The target was the addiction module toxin RelE from Bacteroidota.

Target sequence: MKKIRELVFYREYATDFIQEQPDNVQKKIFHVLNIVRTYDPIPPMFFKHVEAGLYEIRIEFQSNIYRIFWLKGQICSCGVL

Starting nanobody: EVQLVESGGGLVQPGGSLTLSCAASGFTSSNQFMAWYRQAPGKKRELVAGIYSIGVLRYMDSVKGRFTISRDNAKNSVYLQMNSLRAEDTAVYYCAASEGFSSKYYYWGQGTLVTVSS

Co-folded model of the target and the binder:
């Protein structure tokens, strides 16, 4: 699938969190990140606007909700609720 | 066995450009992170740019906008396009890879020297 958005991690913040997760969680997170890279529009179940320039990528997997914050074209953080 | 072979280093004037290449073989994992690190004399090795197998990117702050990492899955290769080179970019550049997202096991190439000098 052709890239239509470039995703870039800002420093180590999100990658440190992702690296601590089990392999199946990591695969799911990166699957959704690839959807964000390649779909127009991004399916609303994965993506919402929070405020000017800030977006949330939301991944539901195995009873957890992983949230990735995307600001000015950069992935700034990742966490679970 | 995983093997990483770098090429493309050399001497270039400030403001110039170089393209580094790294050919990889022998990976057994479906997920991998590939990256360029650099090390100047007397300094710690530092991440320059990285690319995940699905194409998500990472750059150190000082190279963002000047360097571009890219990946050719058909050739199993990773590239670093370096533009607007500065004297502080002088270093030995290493191709690195890990399987999956674990940072415990990095495979390293032998390095290629980039010298930015008048």
């Amino acid at each position: 699938m052709k890239k239509i958005r470039e995703l870039v991690f800002y420093r180590e913040y999100a990658t440190d969190f992702i690296q601590e997760q089990p392999d199946n969680v990591q695969k799911k997170i990166f699957h959704v990140l690839n959807i964000v890279r390649t779909y127009d529009p991004i399916p609303p179940m994965f993506f919402k606007h929070v405020e000017a320039g800030l977006y949330e990528i939301r991944i539901e997997f195995q009873s957890n909700i992983y949230r990735i914050f995307w600001l000015k074209g950069q992935i700034c953080s990742c966490g679970v609720l | 066995e995983v093997q990483l072979v770098e090429s493309g280093g050399g001497l270039v004037q400030p403001g110039g450009s170089l393209t580094l290449s790294c050919a990889a073989s022998g990976f057994t994992s479906s997920n991998q992170f590939m990256a360029w690190y650099r090390q100047a004399p007397g300094k710690k090795r530092e991440l320059v740019a990285g690319i995940y197998s699905i194409g998500v990117l990472r750059y150190m702050d000082s190279v963002k906008g000047r360097f571009t990492i890219s990946r050719d899955n058909a050739k199993n290769s990773v590239y670093l396009q370096m533009n607007s080179l500065r004297a502080e970019d002088t270093a030995v550049y290493y191709c690195a890879a890990s399987e999956g997202f674990s940072s415990k096991y990095y495979y390293w190439g032998q390095g290629t020297l980039v010298t930015v000098s008048s």

All structures and binding outcomes described here came from a prediction model, and none was measured.

The first variant was Ile54Val in the binder's CDR2 (numbering is sequential along each chain). Ile54 lay against target Phe30 and Asn34 and made a backbone hydrogen bond to target Arg37. Predicted binding improved, and this variant became the template. Valine kept all of those contacts, so the shorter branched side chain may simply have fitted more comfortably against the target helix.

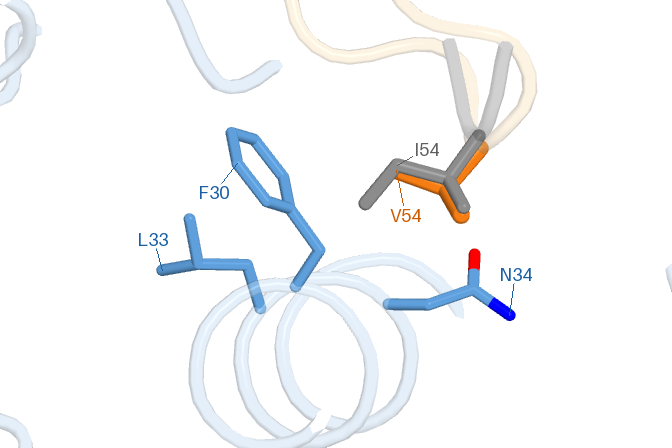
Ile54Val beside target Phe30, Leu33 and Asn34, with the old side chain in gray, the new one in orange and target residues in blue. Each close-up shows one of several predicted models, with close polar atoms joined by dashes; a bond that most other predictions lack is treated as absent in the text.

Phe101Tyr/Tyr106Leu changed CDR3, where Phe101 rested on target Gln26, Lys27 and Phe30, and Tyr106 grazed target Gln19. Predicted affinity rose, and both substitutions were carried forward. Tyr101 kept the same partners, while Leu106 had no lasting contact. Binder Lys104 gained a salt bridge to target Glu20. Binder Arg58 traded its hydrogen bond to target Thr15 for packing there, and lost its contacts with target Arg11 and Glu12. The new salt bridge may have helped, but this variant could not separate the two substitutions.

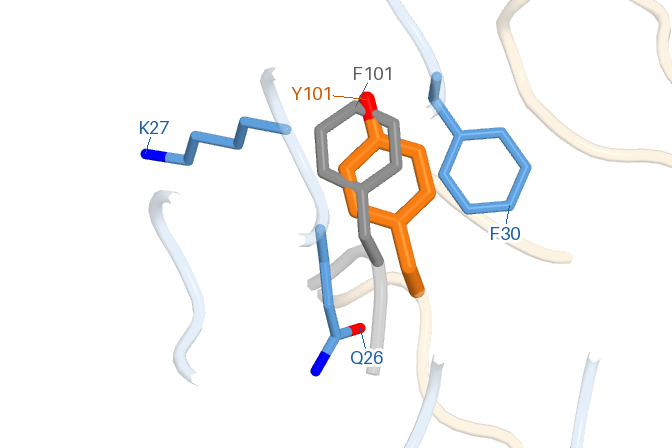
Phe101Tyr with target Gln26, Lys27 and Phe30.

Ser30Pro/Phe33Tyr altered two CDR1 residues that made no consistent contact with the target. The pair was computed to be favorable and joined the template. Neither new residue engaged the target, so the contacts did not explain the gain, although proline might have stiffened the loop.

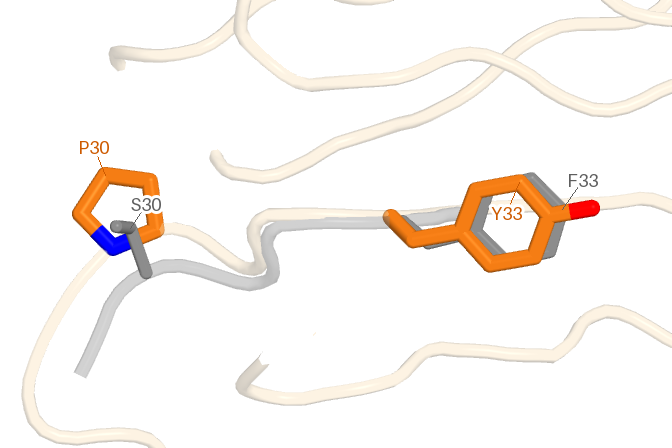
Ser30Pro/Phe33Tyr, with no target residue near enough to be drawn.

In Gly55Leu/Ser103Asn, the original glycine lightly touched target Leu7 and Arg37, and the serine hydrogen bonded to target Gln19. Predicted binding was greatly reduced, and the template was kept. The variant could not be placed on the target with confidence. Leucine may have crowded the CDR2 turn, though its effect was not isolated.

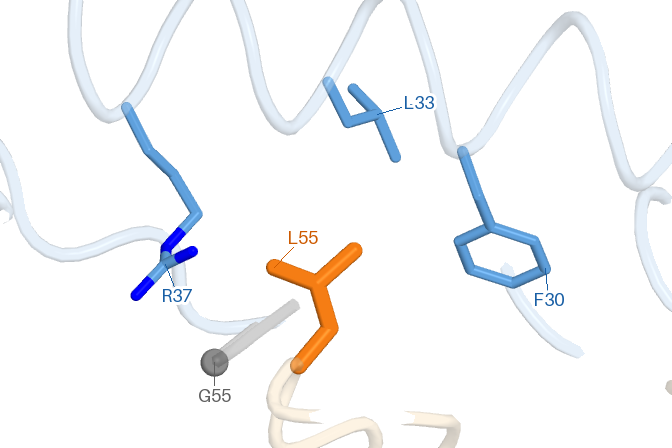
Gly55Leu with target Phe30, Leu33 and Arg37.

Tyr59Ala/Tyr101Phe replaced one tyrosine that brushed target Val8 and another that lay on target Gln26, Lys27 and Phe30. This variant was far inferior by the score. Both positions kept their contacts, but binder Asp61 lost its salt bridge to target Arg11, and binder Arg58 left target Thr15 for a salt bridge with target Glu12. The Tyr59 ring may have supported that stretch of the binder, although losing the hydroxyl at 101 could also have mattered.

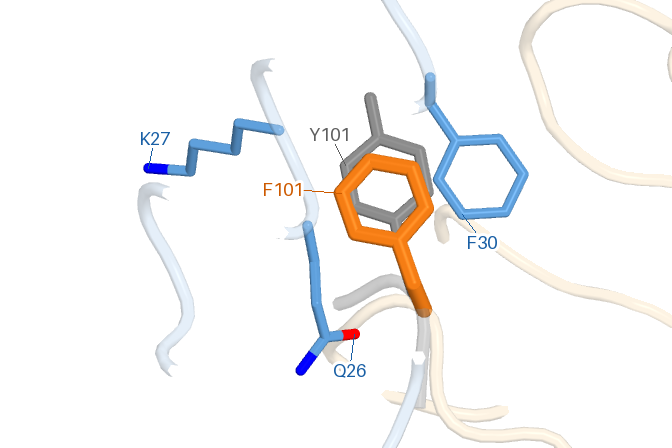
Tyr101Phe with target Gln26, Lys27 and Phe30.

Next came Val54Leu/Ser103Asn. Val54 contacted target Phe30, Asn34 and Arg37, and Ser103 hydrogen bonded to target Gln19. Predicted affinity fell sharply. Leu54 no longer met Phe30, and Asn103 kept the backbone hydrogen bond to Gln19 but otherwise only packed against it. Among other rearrangements, binder Lys104 lost target Gln19 and Glu20. Either leucine's different branching or a disturbed polar patch in CDR3 could have been responsible.

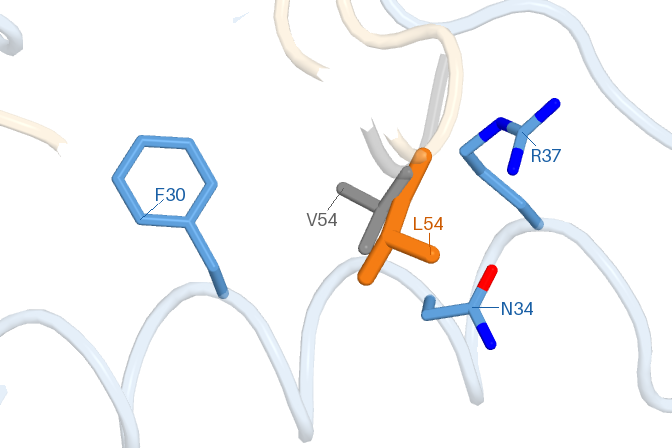
Val54Leu with target Phe30, Asn34 and Arg37.

Gly55Trp, made alone, replaced the glycine that skimmed target Leu7 and Arg37. It was computed to be strongly unfavorable. Tryptophan spread over target Phe9, Phe30, Leu33, Asn34 and Arg37, but the whole binder shifted. Its Tyr52 came off target Phe9, and its Val54 came off target Phe30 and Asn34. The ring apparently could not fit in the original arrangement, and new contacts made by binder Leu57 and Arg58 did not compensate.

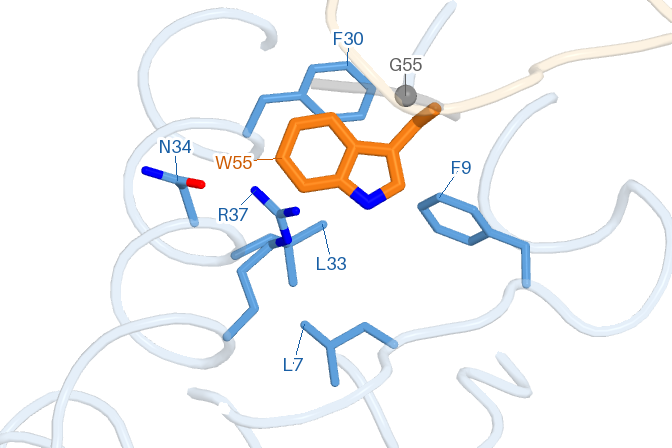
Gly55Trp with target Leu7, Phe9, Phe30, Leu33, Asn34 and Arg37, with the old binder overlaid on the new pose.

Val56Ile/Tyr101Met changed the valine seated among target Leu7, Phe9 and Leu33, along with the tyrosine on target Gln26, Lys27 and Phe30. The pair was expected to reduce affinity substantially. Ile56 additionally reached target Phe30 and Arg37, while binder Val54 lost Phe30, and Met101 retained only Phe30. Isoleucine may have displaced its neighbor, and methionine probably covered the helix less well than a flat ring.

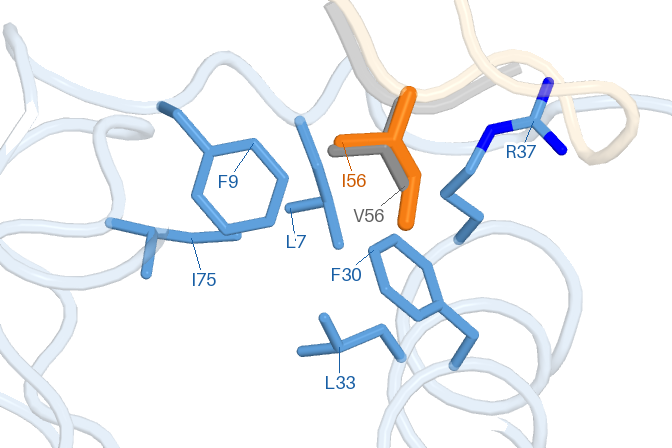
Val56Ile with target Leu7, Phe9, Phe30, Leu33, Arg37 and Ile75.

Val56Leu changed only that valine, which contacted target Leu7, Phe9 and Leu33. Predicted binding was reduced. Leucine kept those partners and added target Phe30, so wider contact did not mean a better fit. Valine seemed to suit this hydrophobic patch in size, and its beta branching may also have favored the extended backbone.

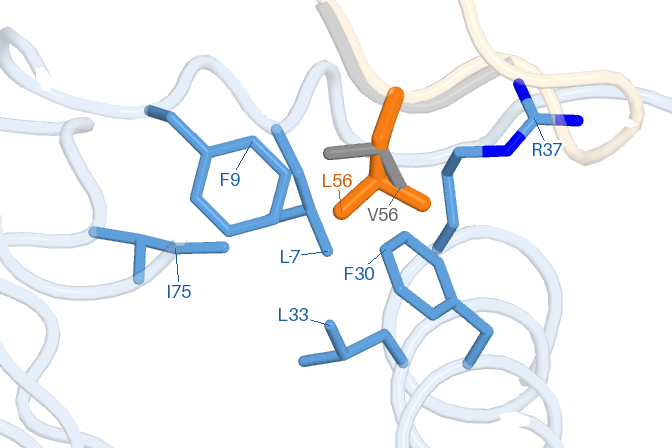
Val56Leu with target Leu7, Phe9, Phe30, Leu33, Arg37 and Ile75.

Val54Ile/Gly100Ser restored isoleucine where valine met target Phe30, Asn34 and Arg37, and replaced a glycine with no stable target contact. The variant was inferior by the score. Ile54 extended to target Leu33, which binder Val56 then lost. This suggested competition for space and agreed with the earlier preference for valine, though Ser100 may have contributed.

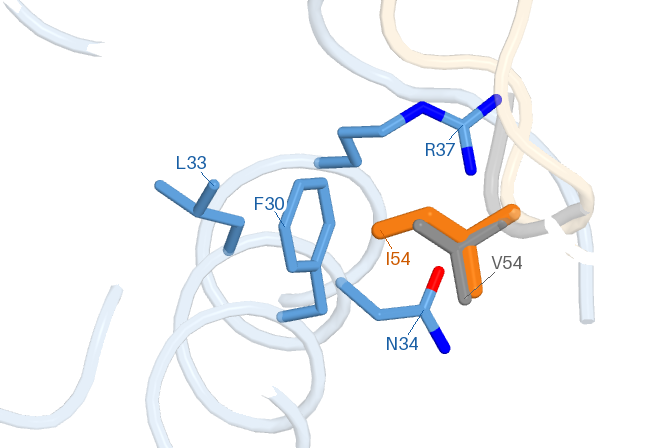
Val54Ile with target Phe30, Leu33, Asn34 and Arg37.

Gly55Glu/Arg58Phe replaced the glycine near target Leu7 and Arg37 and the arginine lying on target Phe9 and Thr15. Predicted affinity dropped steeply. The binder moved, with Glu55 making a backbone hydrogen bond to target Arg37 and Phe58 settling on target Leu7, Phe9 and Phe30. Binder Tyr59 now paired with the backbone of target Leu7 and Phe9, while binder Tyr52 and Val54 lost packing. This looked like a slip in strand register, which either substitution could have caused.

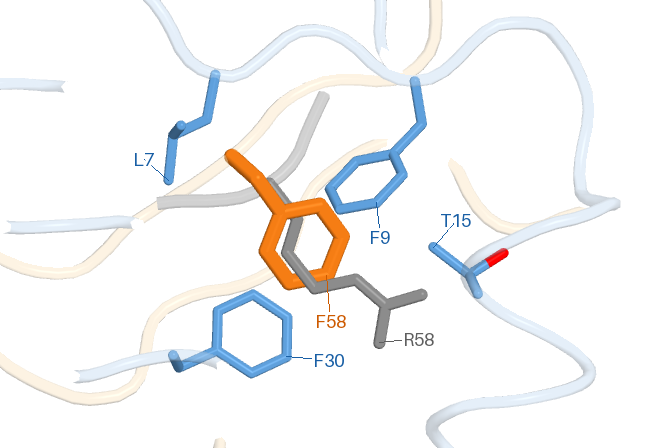
Arg58Phe with target Leu7, Phe9, Thr15 and Phe30, with the old binder overlaid on the new pose.

In Val56Tyr/Tyr101Glu, the valine had sat against target Leu7, Phe9 and Leu33, and the tyrosine against target Gln26, Lys27 and Phe30. The combination was computed to be highly unfavorable, and no reliable binding mode emerged. Tyrosine was plausibly too large for a site where even leucine was disfavored, and glutamate offered no ring to lay against Phe30.

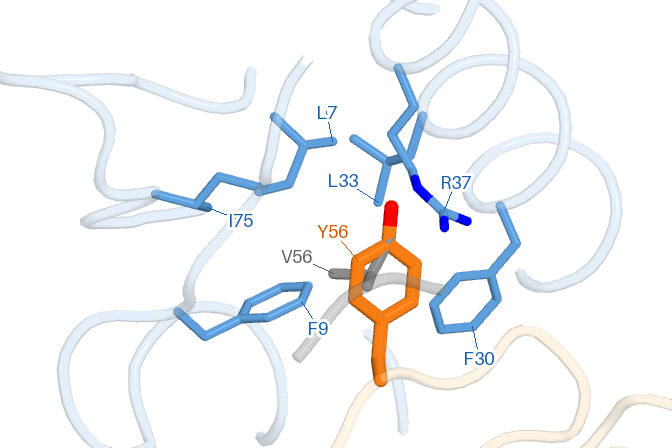
Val56Tyr with target Leu7, Phe9, Phe30, Leu33, Arg37 and Ile75.

Gly55Arg/Leu57Tyr changed the glycine bordering target Leu7 and Arg37, plus a leucine that rested on target Glu6 and Val8 and paired its backbone with target Leu7 and Phe9. Predicted binding was much reduced. The modelled complex was too uncertain for its contacts to be read. Losing the glycine might have sufficed, so little could be concluded about Tyr57.

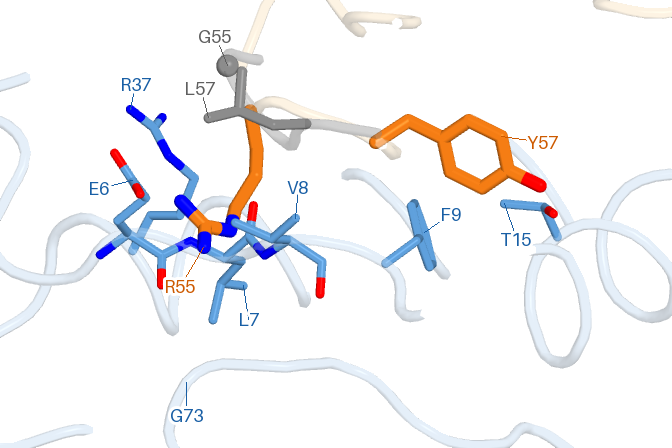
Gly55Arg/Leu57Tyr overlaid on the template's pose, near target residues including Glu6, Leu7, Val8, Phe9 and Arg37.

Gly55Gln was a single substitution at the glycine that grazed target Leu7 and Arg37. It proved far inferior by the score and gave no dependable pose. Since a flexible polar side chain was disfavored here, as tryptophan had been, the turn probably needed glycine's small size or its unusual backbone freedom.

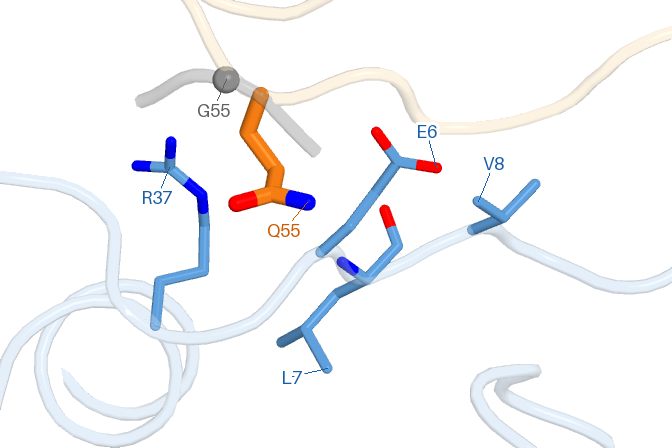
Gly55Gln overlaid on the template's pose, with target Glu6, Leu7, Val8 and Arg37.

Tyr52Thr replaced the CDR2 ring that leaned on target Phe9 and Phe30. It was expected to reduce affinity greatly, and the binder's placement became uncertain. Threonine was likely too short to span those phenylalanines, one on a target loop and the other on the helix.

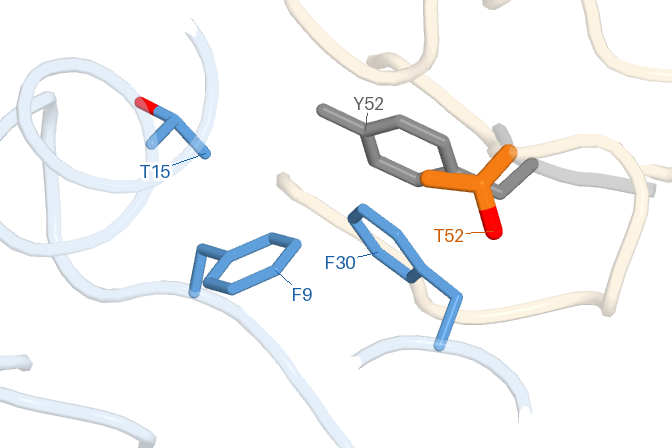
Tyr52Thr with target Phe9, Thr15 and Phe30.

Leu106Tyr put the starting residue back where leucine had no persistent target contact. Predicted affinity fell. Tyrosine made no steady contact either, but binder Tyr101 lost target Gln26, binder Ser103 lost its backbone hydrogen bond to target Gln19, and binder Lys104 lost its salt bridge to target Glu20. That bridge had first appeared alongside Leu106, suggesting that leucine helped indirectly by positioning CDR3.

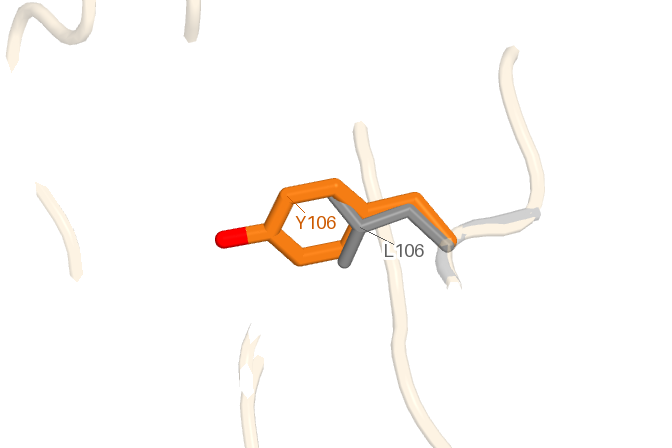
Leu106Tyr, with no target residue near enough to be drawn.

Gly55Gln/Ser102Leu changed two residues with only glancing contacts, the glycine with target Leu7 and Arg37 and the serine with target Gln19 and Gln26. Predicted binding was severely reduced, and no trustworthy complex was obtained. Gly55Gln had done the same alone, so the effect of Leu102 remained unknown.

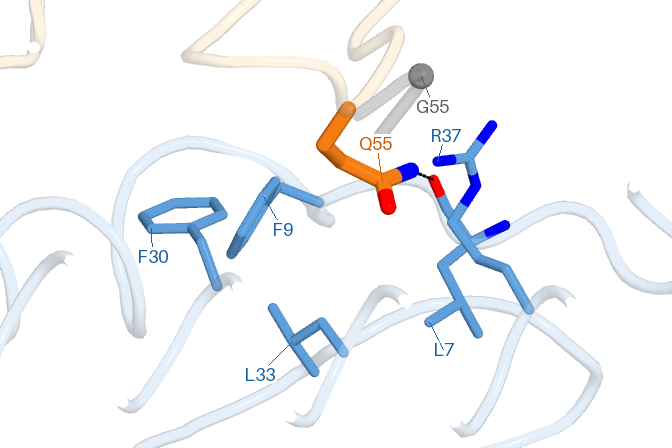
Gly55Gln with target Leu7, Phe9, Phe30, Leu33 and Arg37.

The best design overall was the template carrying Ser30Pro/Phe33Tyr/Ile54Val/Phe101Tyr/Tyr106Leu. It was far superior to the starting nanobody by the score, and its interface was predicted with moderate confidence.

Final sequence: EVQLVESGGGLVQPGGSLTLSCAASGFTSPNQYMAWYRQAPGKKRELVAGIYSVGVLRYMDSVKGRFTISRDNAKNSVYLQMNSLRAEDTAVYYCAASEGYSSKYLYWGQGTLVTVSS

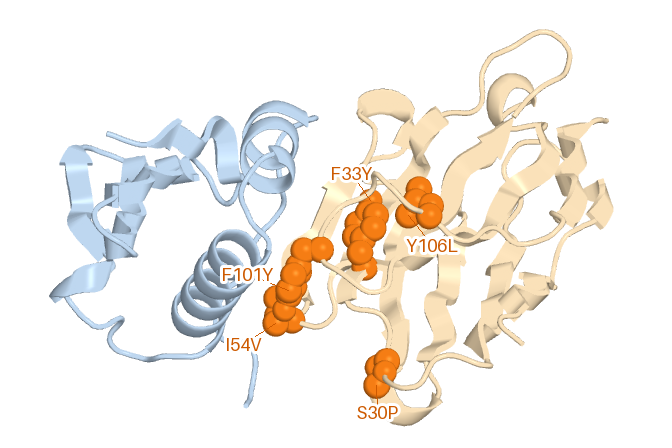
The final complex, with the target in pale blue, the binder in pale orange and side chains that differ from the start as orange spheres.

The predictions favored a binder whose CDR2 fitted closely against the hydrophobic surface of target Leu7, Phe9, Phe30 and Leu33. That meant an aromatic Tyr52, compact valines at 54 and 56, and glycine at 55. Binder Leu57 supplied backbone pairing with target Leu7 and Phe9, binder Arg58 lay across target Phe9 and Thr15, and binder Asp61 formed a salt bridge with target Arg11.

In CDR3, they favored a tyrosine ring at 101 against the target helix, a small hydrogen bonding Ser103 at target Gln19, and a positive Lys104 opposite target Glu20. Away from the interface, binder Leu106 and the Pro30/Tyr33 pair were preferred, and Tyr59 seemed worth keeping. The changes to avoid were bulky or long side chains at 55, anything larger than valine at 54 or 56, and loss of the ring at 52 or, less certainly, at 101. Larger residues often touched more of this target while lowering predicted affinity, usually as neighboring binder residues lost their own contacts.